Client: Which surface of the target does the binder cover?

Consultant: The target is a head-tail joining protein from Enterobacterales, and the 63-residue minibinder lays two helices across its N-terminal helix and the neighbouring strands and loops. The structures are computed, so every effect on binding is a prediction, not a measurement.

Client: Here is the target: MSFESDLAAGDAQMMATFAEPGGVTLWPDTSRRTVIQAIYDAPWQGTDVPNGGQIQGRDARFSAFDRDISGLNKGDAVVVRGKMLYVKSLQPDGTGLTVVWLSEYRKSPHDRTGGLL

And the starting binder, our first baseline: MSEKERQRMISKWWRVRREIVLIYRLLKEAGKDDSGSDEIKKAAIEIYKSFIRDFVEKVEAAQ

A model of the two together, with the target as the first chain:
Amino acid sequence: MSFESDLAAGDAQMMATFAEPGGVTLWPDTSRRTVIQAIYDAPWQGTDVPNGGQIQGRDARFSAFDRDISGLNKGDAVVVRGKMLYVKSLQPDGTGLTVVWLSEYRKSPHDRTGGLL
Amino acid sequence: MSEKERQRMISKWWRVRREIVLIYRLLKEAGKDDSGSDEIKKAAIEIYKSFIRDFVEKVEAAQ
């Protein structure tokens, strides 16, 4: 009880301090367009890749309260820092916070539901 | 504060938080309700609260 309320209070403090300026816009081209607070962790880019080659496992992600992302699903579009991204996965941890992993590319050239056969 | 440093702080927060939540879940799953497990939960959450305060103050000082 005290643990859970104190965890939530600390999460709220982090959100107030580190929430992405301008927030994250969910469903930007729909009537459901909604701006939420989220802590955004941008992908690292530039010449400082890990040694030995291309490490591209550092997708963008954001952390948001579960109540703020109700209805968000894999493949949905979002905007953060003026850039359109797409939900790759959602990882709730059961404490009221979810990590949402993002991709820069709309994926489905081969992943179209051709497997419905 | 630089974007790299902001990102490092966010990643560190997530790691600390994840460990705090793990400790809590392990104690709950083991069925520990005694005063010893309460002390561990309290210590963990106090570490989290202290970490948050320090983190926020660092951000404010960097501005």

What happens with binder Lys4 to Gly? The lysine, in the first helix, has no lasting target contact.

Consultant: The modelled interface is essentially unchanged. Glycine makes no contact either, and Lys4 stays.

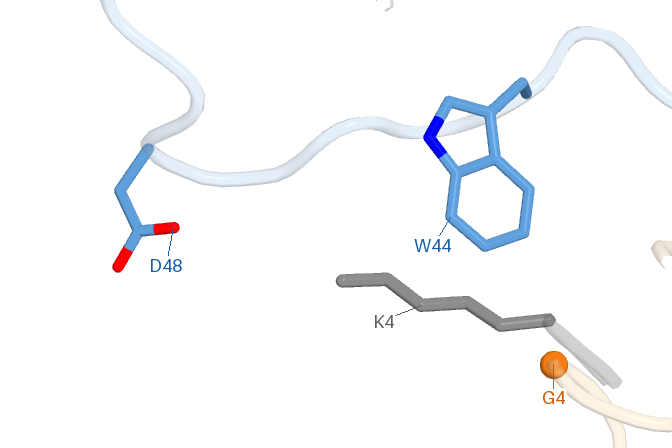
Lys4 to Gly near target Trp44 and Asp48, with the old side chain gray, the new residue orange and the target's residues blue. Here and below, any dashes link polar atoms that lie close in one sampled model; the text follows the consensus of the predictions, so the two can differ.

Client: Ile52 to Val? It sits in the second helix, against target Gln13 and Met14.

Consultant: The modelled interface improves, and Val52 enters the baseline. Valine keeps those contacts and adds target Gly10. A shorter nonpolar side chain may nestle closer to the target helix.

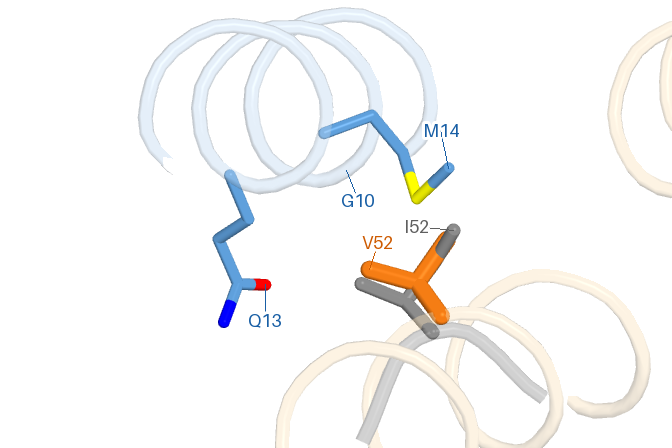
Ile52 to Val, with target Gly10, Gln13 and Met14.

Client: Arg25 to Asn? This first-helix arginine hydrogen-bonds to the backbone of target Asp93.

Consultant: It is predicted to be tolerated, without gain, so Arg25 remains. Asparagine only grazes Asp93, suggesting the bond is dispensable.

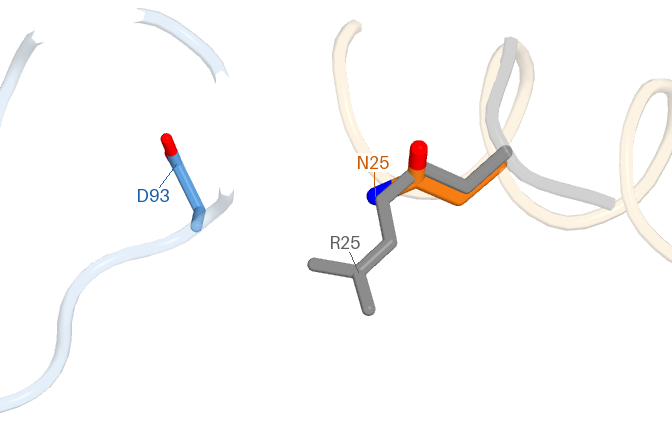
Arg25 to Asn, with target Asp93.

Client: Ile20 to Glu, where the first helix rests on target Phe3?

Consultant: The modelled interaction gets weaker, and Ile20 is retained. Glutamate hardly reaches Phe3, and a carboxylate is probably a poor cover for an aromatic ring.

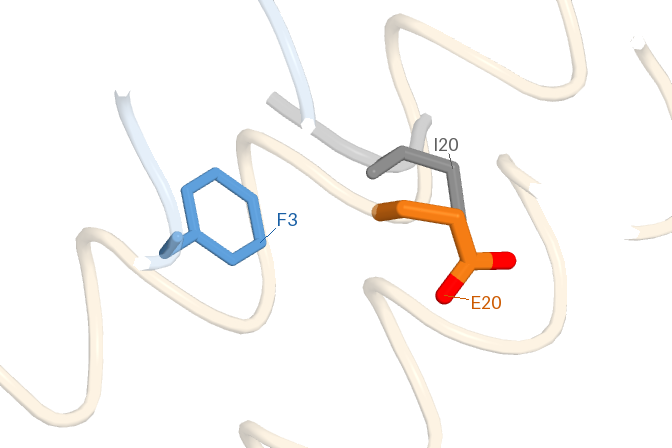
Ile20 to Glu, with target Phe3.

Client: Trp14 to Phe together with Arg25 to Gln? The first-helix tryptophan lies against target Arg61 and Val99, and the arginine bonds to the target's Asp93 backbone.

Consultant: The pair is predicted to be advantageous, and both join the baseline. Phe14 keeps the old partners and adds target Asp41, Phe62 and Ser63, while Gln25 preserves the backbone bond. Binder Gln7 gains contact with target Ala42 but loses a backbone bond to Tyr40. The smaller ring may sit better on the strands, though neither mutation is tried alone.

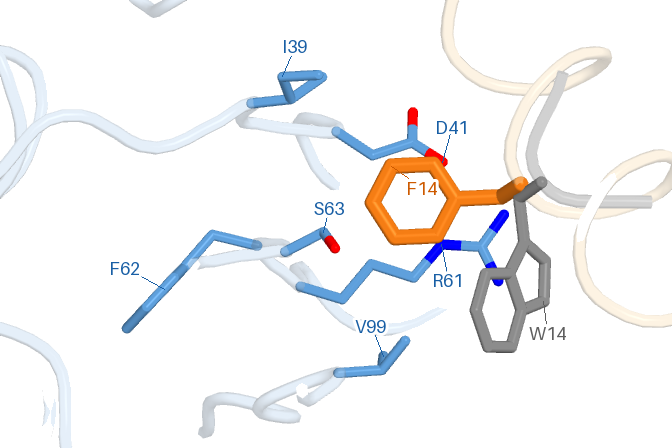
Trp14 to Phe, with target Ile39, Asp41, Arg61, Phe62, Ser63 and Val99.

Client: Val56 to Ile? This second-helix valine touches target Thr17.

Consultant: The prediction holds level, so Val56 stays. Isoleucine also reaches target Gln13, but that contact apparently adds little.

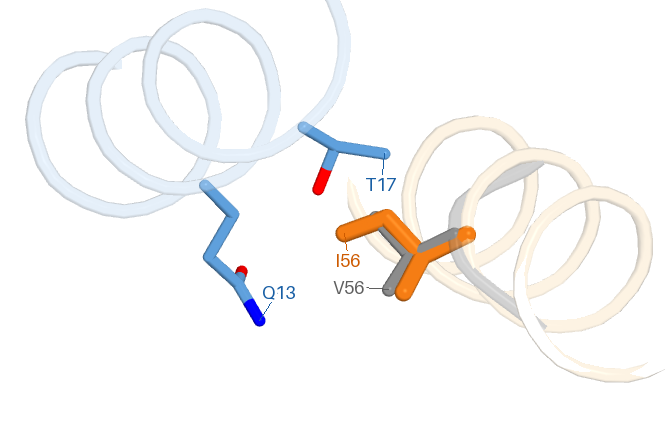
Val56 to Ile, with target Gln13 and Thr17.

Client: Val52 to Asp, in the spot against target Gly10, Gln13 and Met14?

Consultant: The modelled interface deteriorates sharply, and Val52 is kept. Aspartate holds on to Met14 alone, although binder Arg6 gains a salt bridge with target Glu20. Burying a charge between helices is probably costly, so small size helps here only if the side chain is nonpolar.

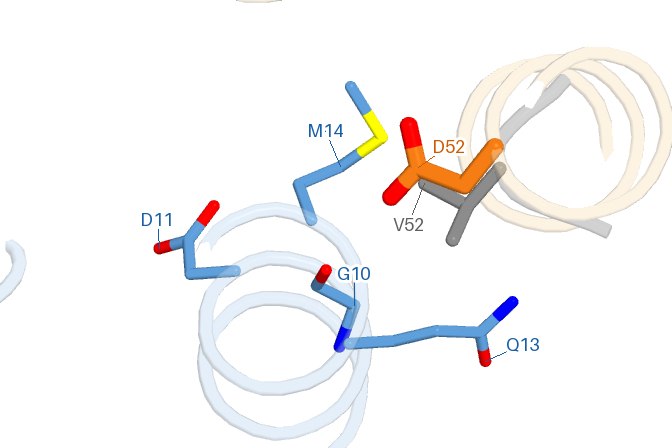
Val52 to Asp, with target Gly10, Asp11, Gln13 and Met14.

Client: Arg18 to Tyr plus Ala44 to Leu? The first-helix arginine has no regular target partner, and the second-helix alanine skims target Phe3.

Consultant: Predicted binding is about the same, and neither is adopted. Tyr18 finds no partner and Leu44 still only skims Phe3. Binder Arg17 loses its packing against target Asp11, with no evident net cost.

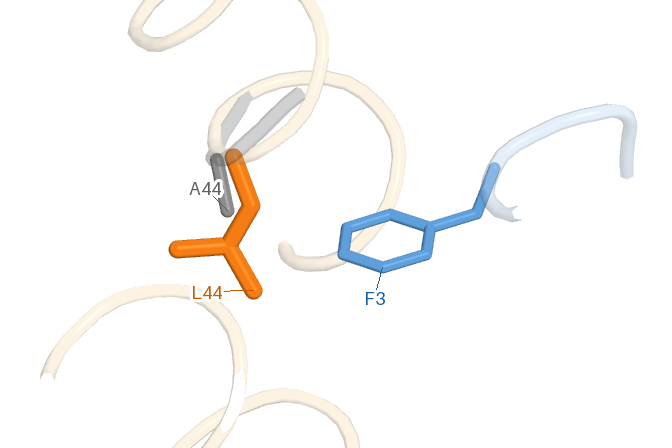
Ala44 to Leu, with target Phe3.

Client: Gln7 to Ala with Gln25 to Met? In the first helix, Gln7 hydrogen-bonds to target Asp41 and touches Ala42, while Gln25 bonds to the target's Asp93 backbone.

Consultant: Together they are predicted to be tolerated, but the baseline stands. Ala7 brushes Asp41, and Met25 brushes target Asp93, Gly94 and Thr95. Both hydrogen bonds vanish, perhaps cheaply because water can replace such bonds at the rim.

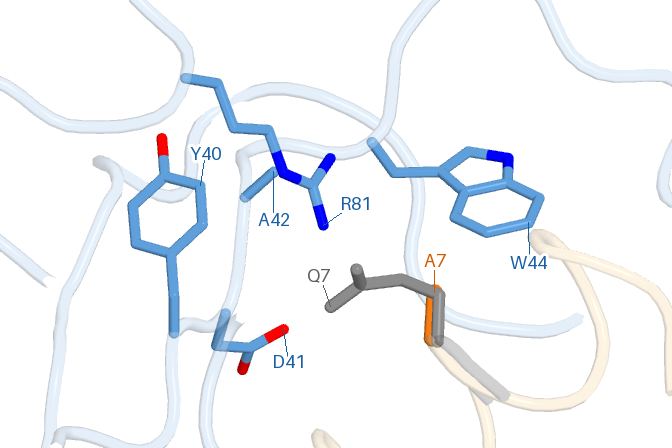
Gln7 to Ala, with target Tyr40, Asp41, Ala42, Trp44 and Arg81.

Client: Lys41 to Ile? This second-helix lysine makes glancing contact with target Phe3.

Consultant: The modelled interaction is no stronger or weaker, so Lys41 remains. Isoleucine does settle against Phe3, but binder Ile20, Tyr24 and Ile45 may already cover the ring well enough.

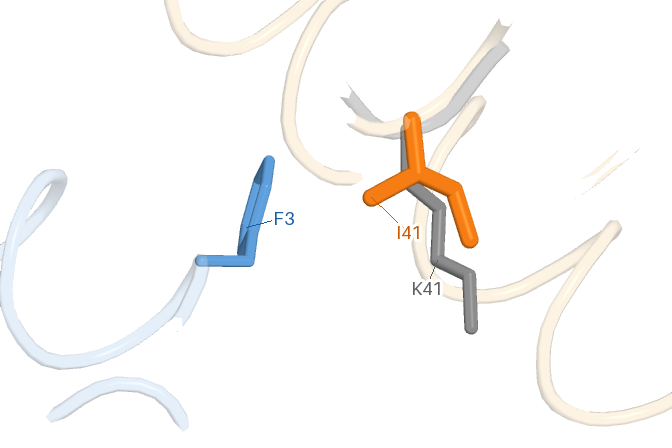
Lys41 to Ile, with target Phe3.

Client: Arg6 to Gln? From the first helix, arginine lies along target Phe18 and hydrogen-bonds to the backbone of Phe18 and Ala19.

Consultant: Little changes in the prediction, and Arg6 stays. Glutamine keeps the Phe18 packing without the bonds, so they seem to contribute little.

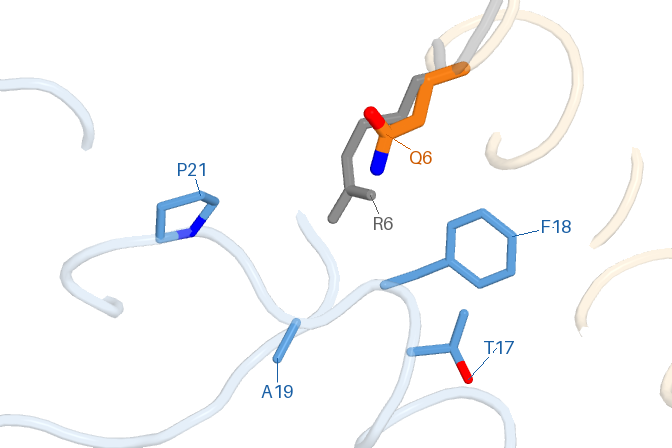
Arg6 to Gln, with target Thr17, Phe18, Ala19 and Pro21.

Client: Ala44 to Leu alone, at the fringe of target Phe3?

Consultant: The modelled interface holds steady, and Ala44 is kept. Even the longer leucine merely grazes the ring, so this position seems poorly placed to cover it.

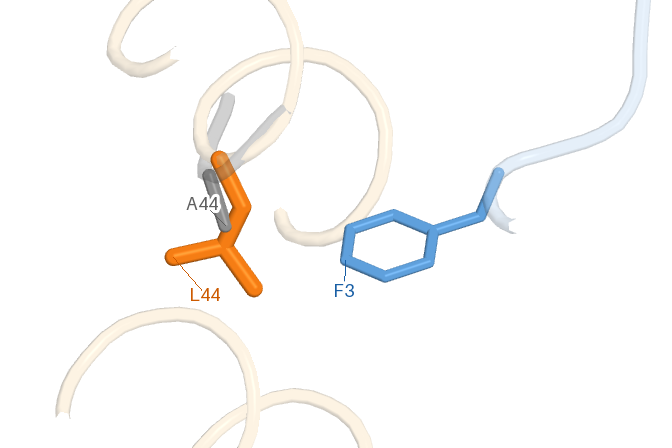
Ala44 to Leu, with target Phe3.

Client: Arg17 to Trp and Tyr24 to Val, both in the first helix? Arginine forms salt bridges with target Asp11 and Asp93, hydrogen-bonds to Thr95 and touches Leu7 and Leu97. Tyrosine lies against target Phe3 and Glu4, hydrogen-bonding to the latter.

Consultant: This is predicted to be severely damaging, and both are rejected. Trp17 touches target Asp93, Leu97 and Val99 but makes none of arginine's polar links, and Val24 reaches only Phe3. Binder Ile20 loses Phe3 and Val21 loses Thr95, though Lys41 gains Phe3. Leaving the aspartates without their positive partner is a plausible cause, but the two mutations cannot be separated.

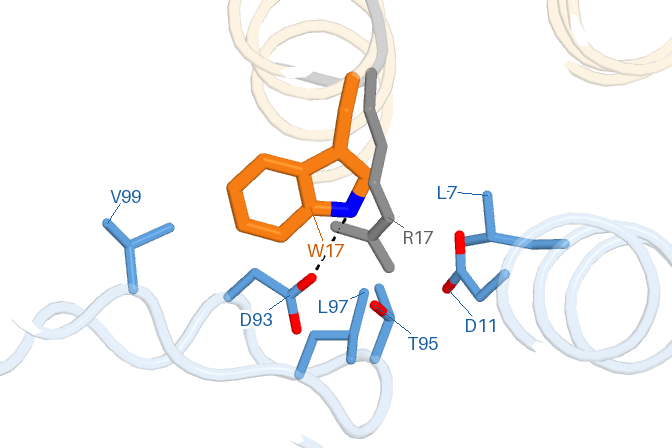
Arg17 to Trp, with target Leu7, Asp11, Asp93, Thr95, Leu97 and Val99.

Client: Lys12 to Leu? This first-helix lysine has no persistent target contact.

Consultant: The predicted effect is neutral, and Lys12 remains. Leucine does not engage the target either.

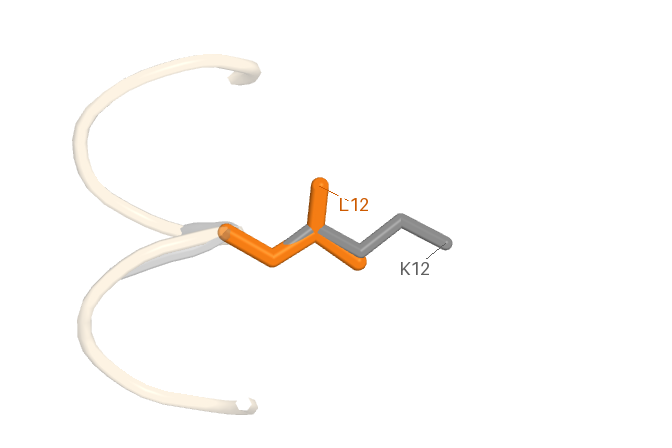
Lys12 to Leu, with no target residue close enough to draw.

Client: Gln7 to Asn, at the position bonded to target Asp41 and touching Ala42?

Consultant: Shortening it is predicted to be tolerated, though Gln7 stays. Asparagine just brushes target Asp41 and Arg81, which again suggests the bond is optional.

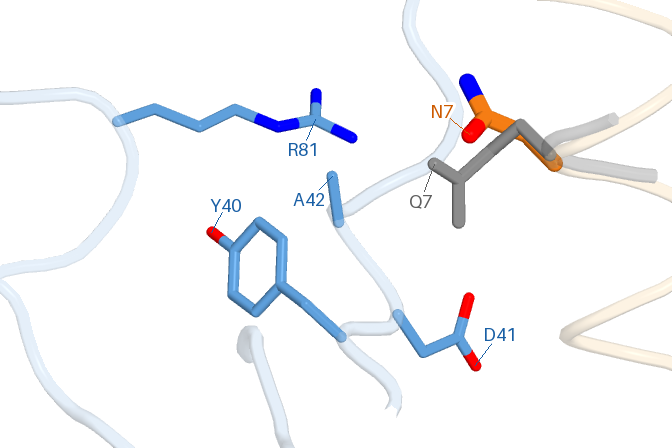
Gln7 to Asn, with target Tyr40, Asp41, Ala42 and Arg81.

Client: Arg6 to Tyr, where arginine meets target Phe18 and bonds to the Phe18 and Ala19 backbone?

Consultant: The modelled interaction stays much as it is, so Arg6 is retained. Like glutamine, tyrosine keeps only the Phe18 packing, and an aromatic ring offers no apparent advantage.

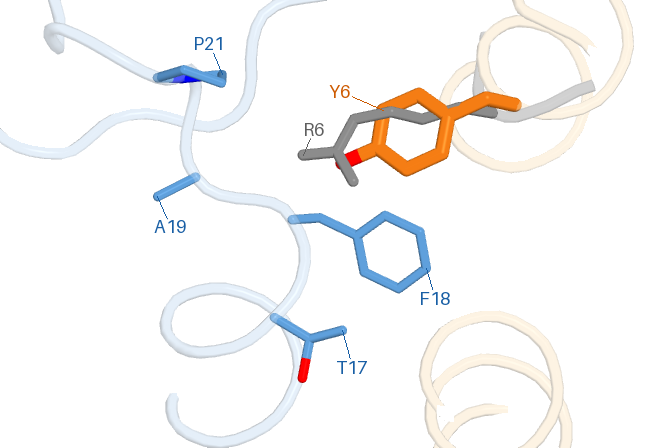
Arg6 to Tyr, with target Thr17, Phe18, Ala19 and Pro21.

Client: Glu3 to Asp? At the start of the first helix, glutamate forms a salt bridge with target Arg81.

Consultant: There is no appreciable predicted change, and Glu3 stays. Aspartate loses the bridge, while binder Arg6 gains a bond to the target's Thr17 backbone. The bridge may be worth little, or the new bond may compensate.

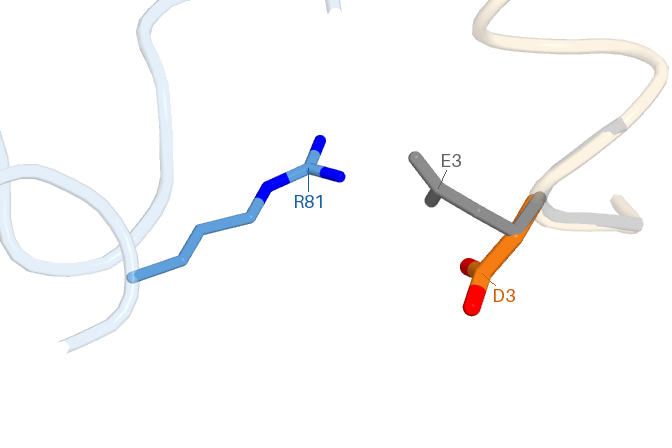
Glu3 to Asp, with target Arg81.

Client: Trp13 to Met? This first-helix tryptophan sits among target Met14, Ile39, Ser63 and Leu97.

Consultant: The modelled interaction gets much weaker, so Trp13 is kept. Methionine touches Met14 and Phe18 but loses the strand residues. The pose shifts too: binder Glu3 leaves target Arg81 for the like-charged Asp41, and Arg6 trades target Phe18 and Ala19 for Tyr40 and Asp41. The broad indole probably anchors the binder by spanning the target's helix and strands.

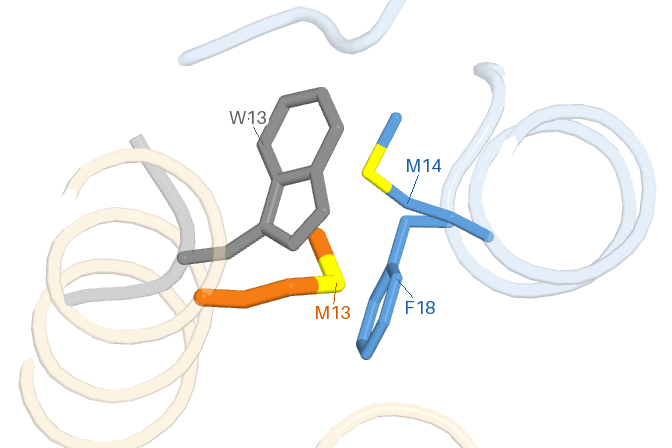
Trp13 to Met, with the old binder laid onto the new pose and target Met14 and Phe18 drawn.

Client: Which design comes out best overall?

Consultant: The baseline carrying Ile52 to Val, Trp14 to Phe and Arg25 to Gln. Its modelled interface is far better than the starting one, and the prediction is confident.

Its sequence is: MSEKERQRMISKWFRVRREIVLIYQLLKEAGKDDSGSDEIKKAAIEIYKSFVRDFVEKVEAAQ

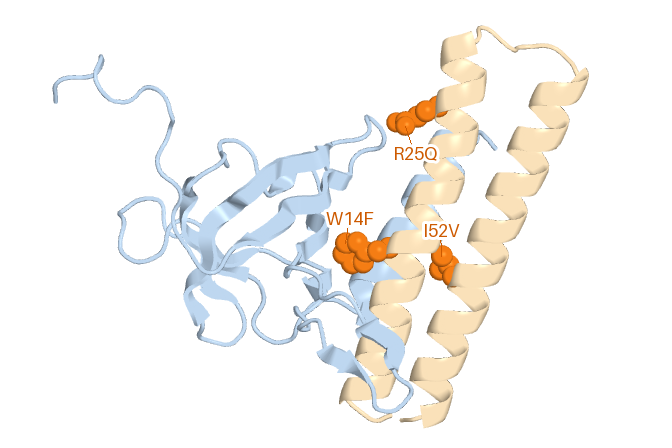
The final complex, with the target pale blue, the binder pale orange and the side chains that differ from the start as orange spheres.

Client: So what does this target want from a binder?

Consultant: The predictions favor a nonpolar core, with binder Trp13 bridging target Met14 and the strands, compact Val52 against target Gly10, Gln13 and Met14, and Ile20 covering target Phe3. They also favor Phe14 on the strands, Arg17 between target Asp11 and Asp93, and Tyr24 beside target Phe3 and Glu4, although that evidence comes from paired mutations.

Binder positions 3, 6, 7 and 25 accept substitutions that drop their polar links, and extra nonpolar bulk at 41, 44 or 56 brings no predicted gain. The changes to avoid are a negative charge at 20 or 52, a slimmer side chain in place of Trp13, and giving up Arg17 and Tyr24 together.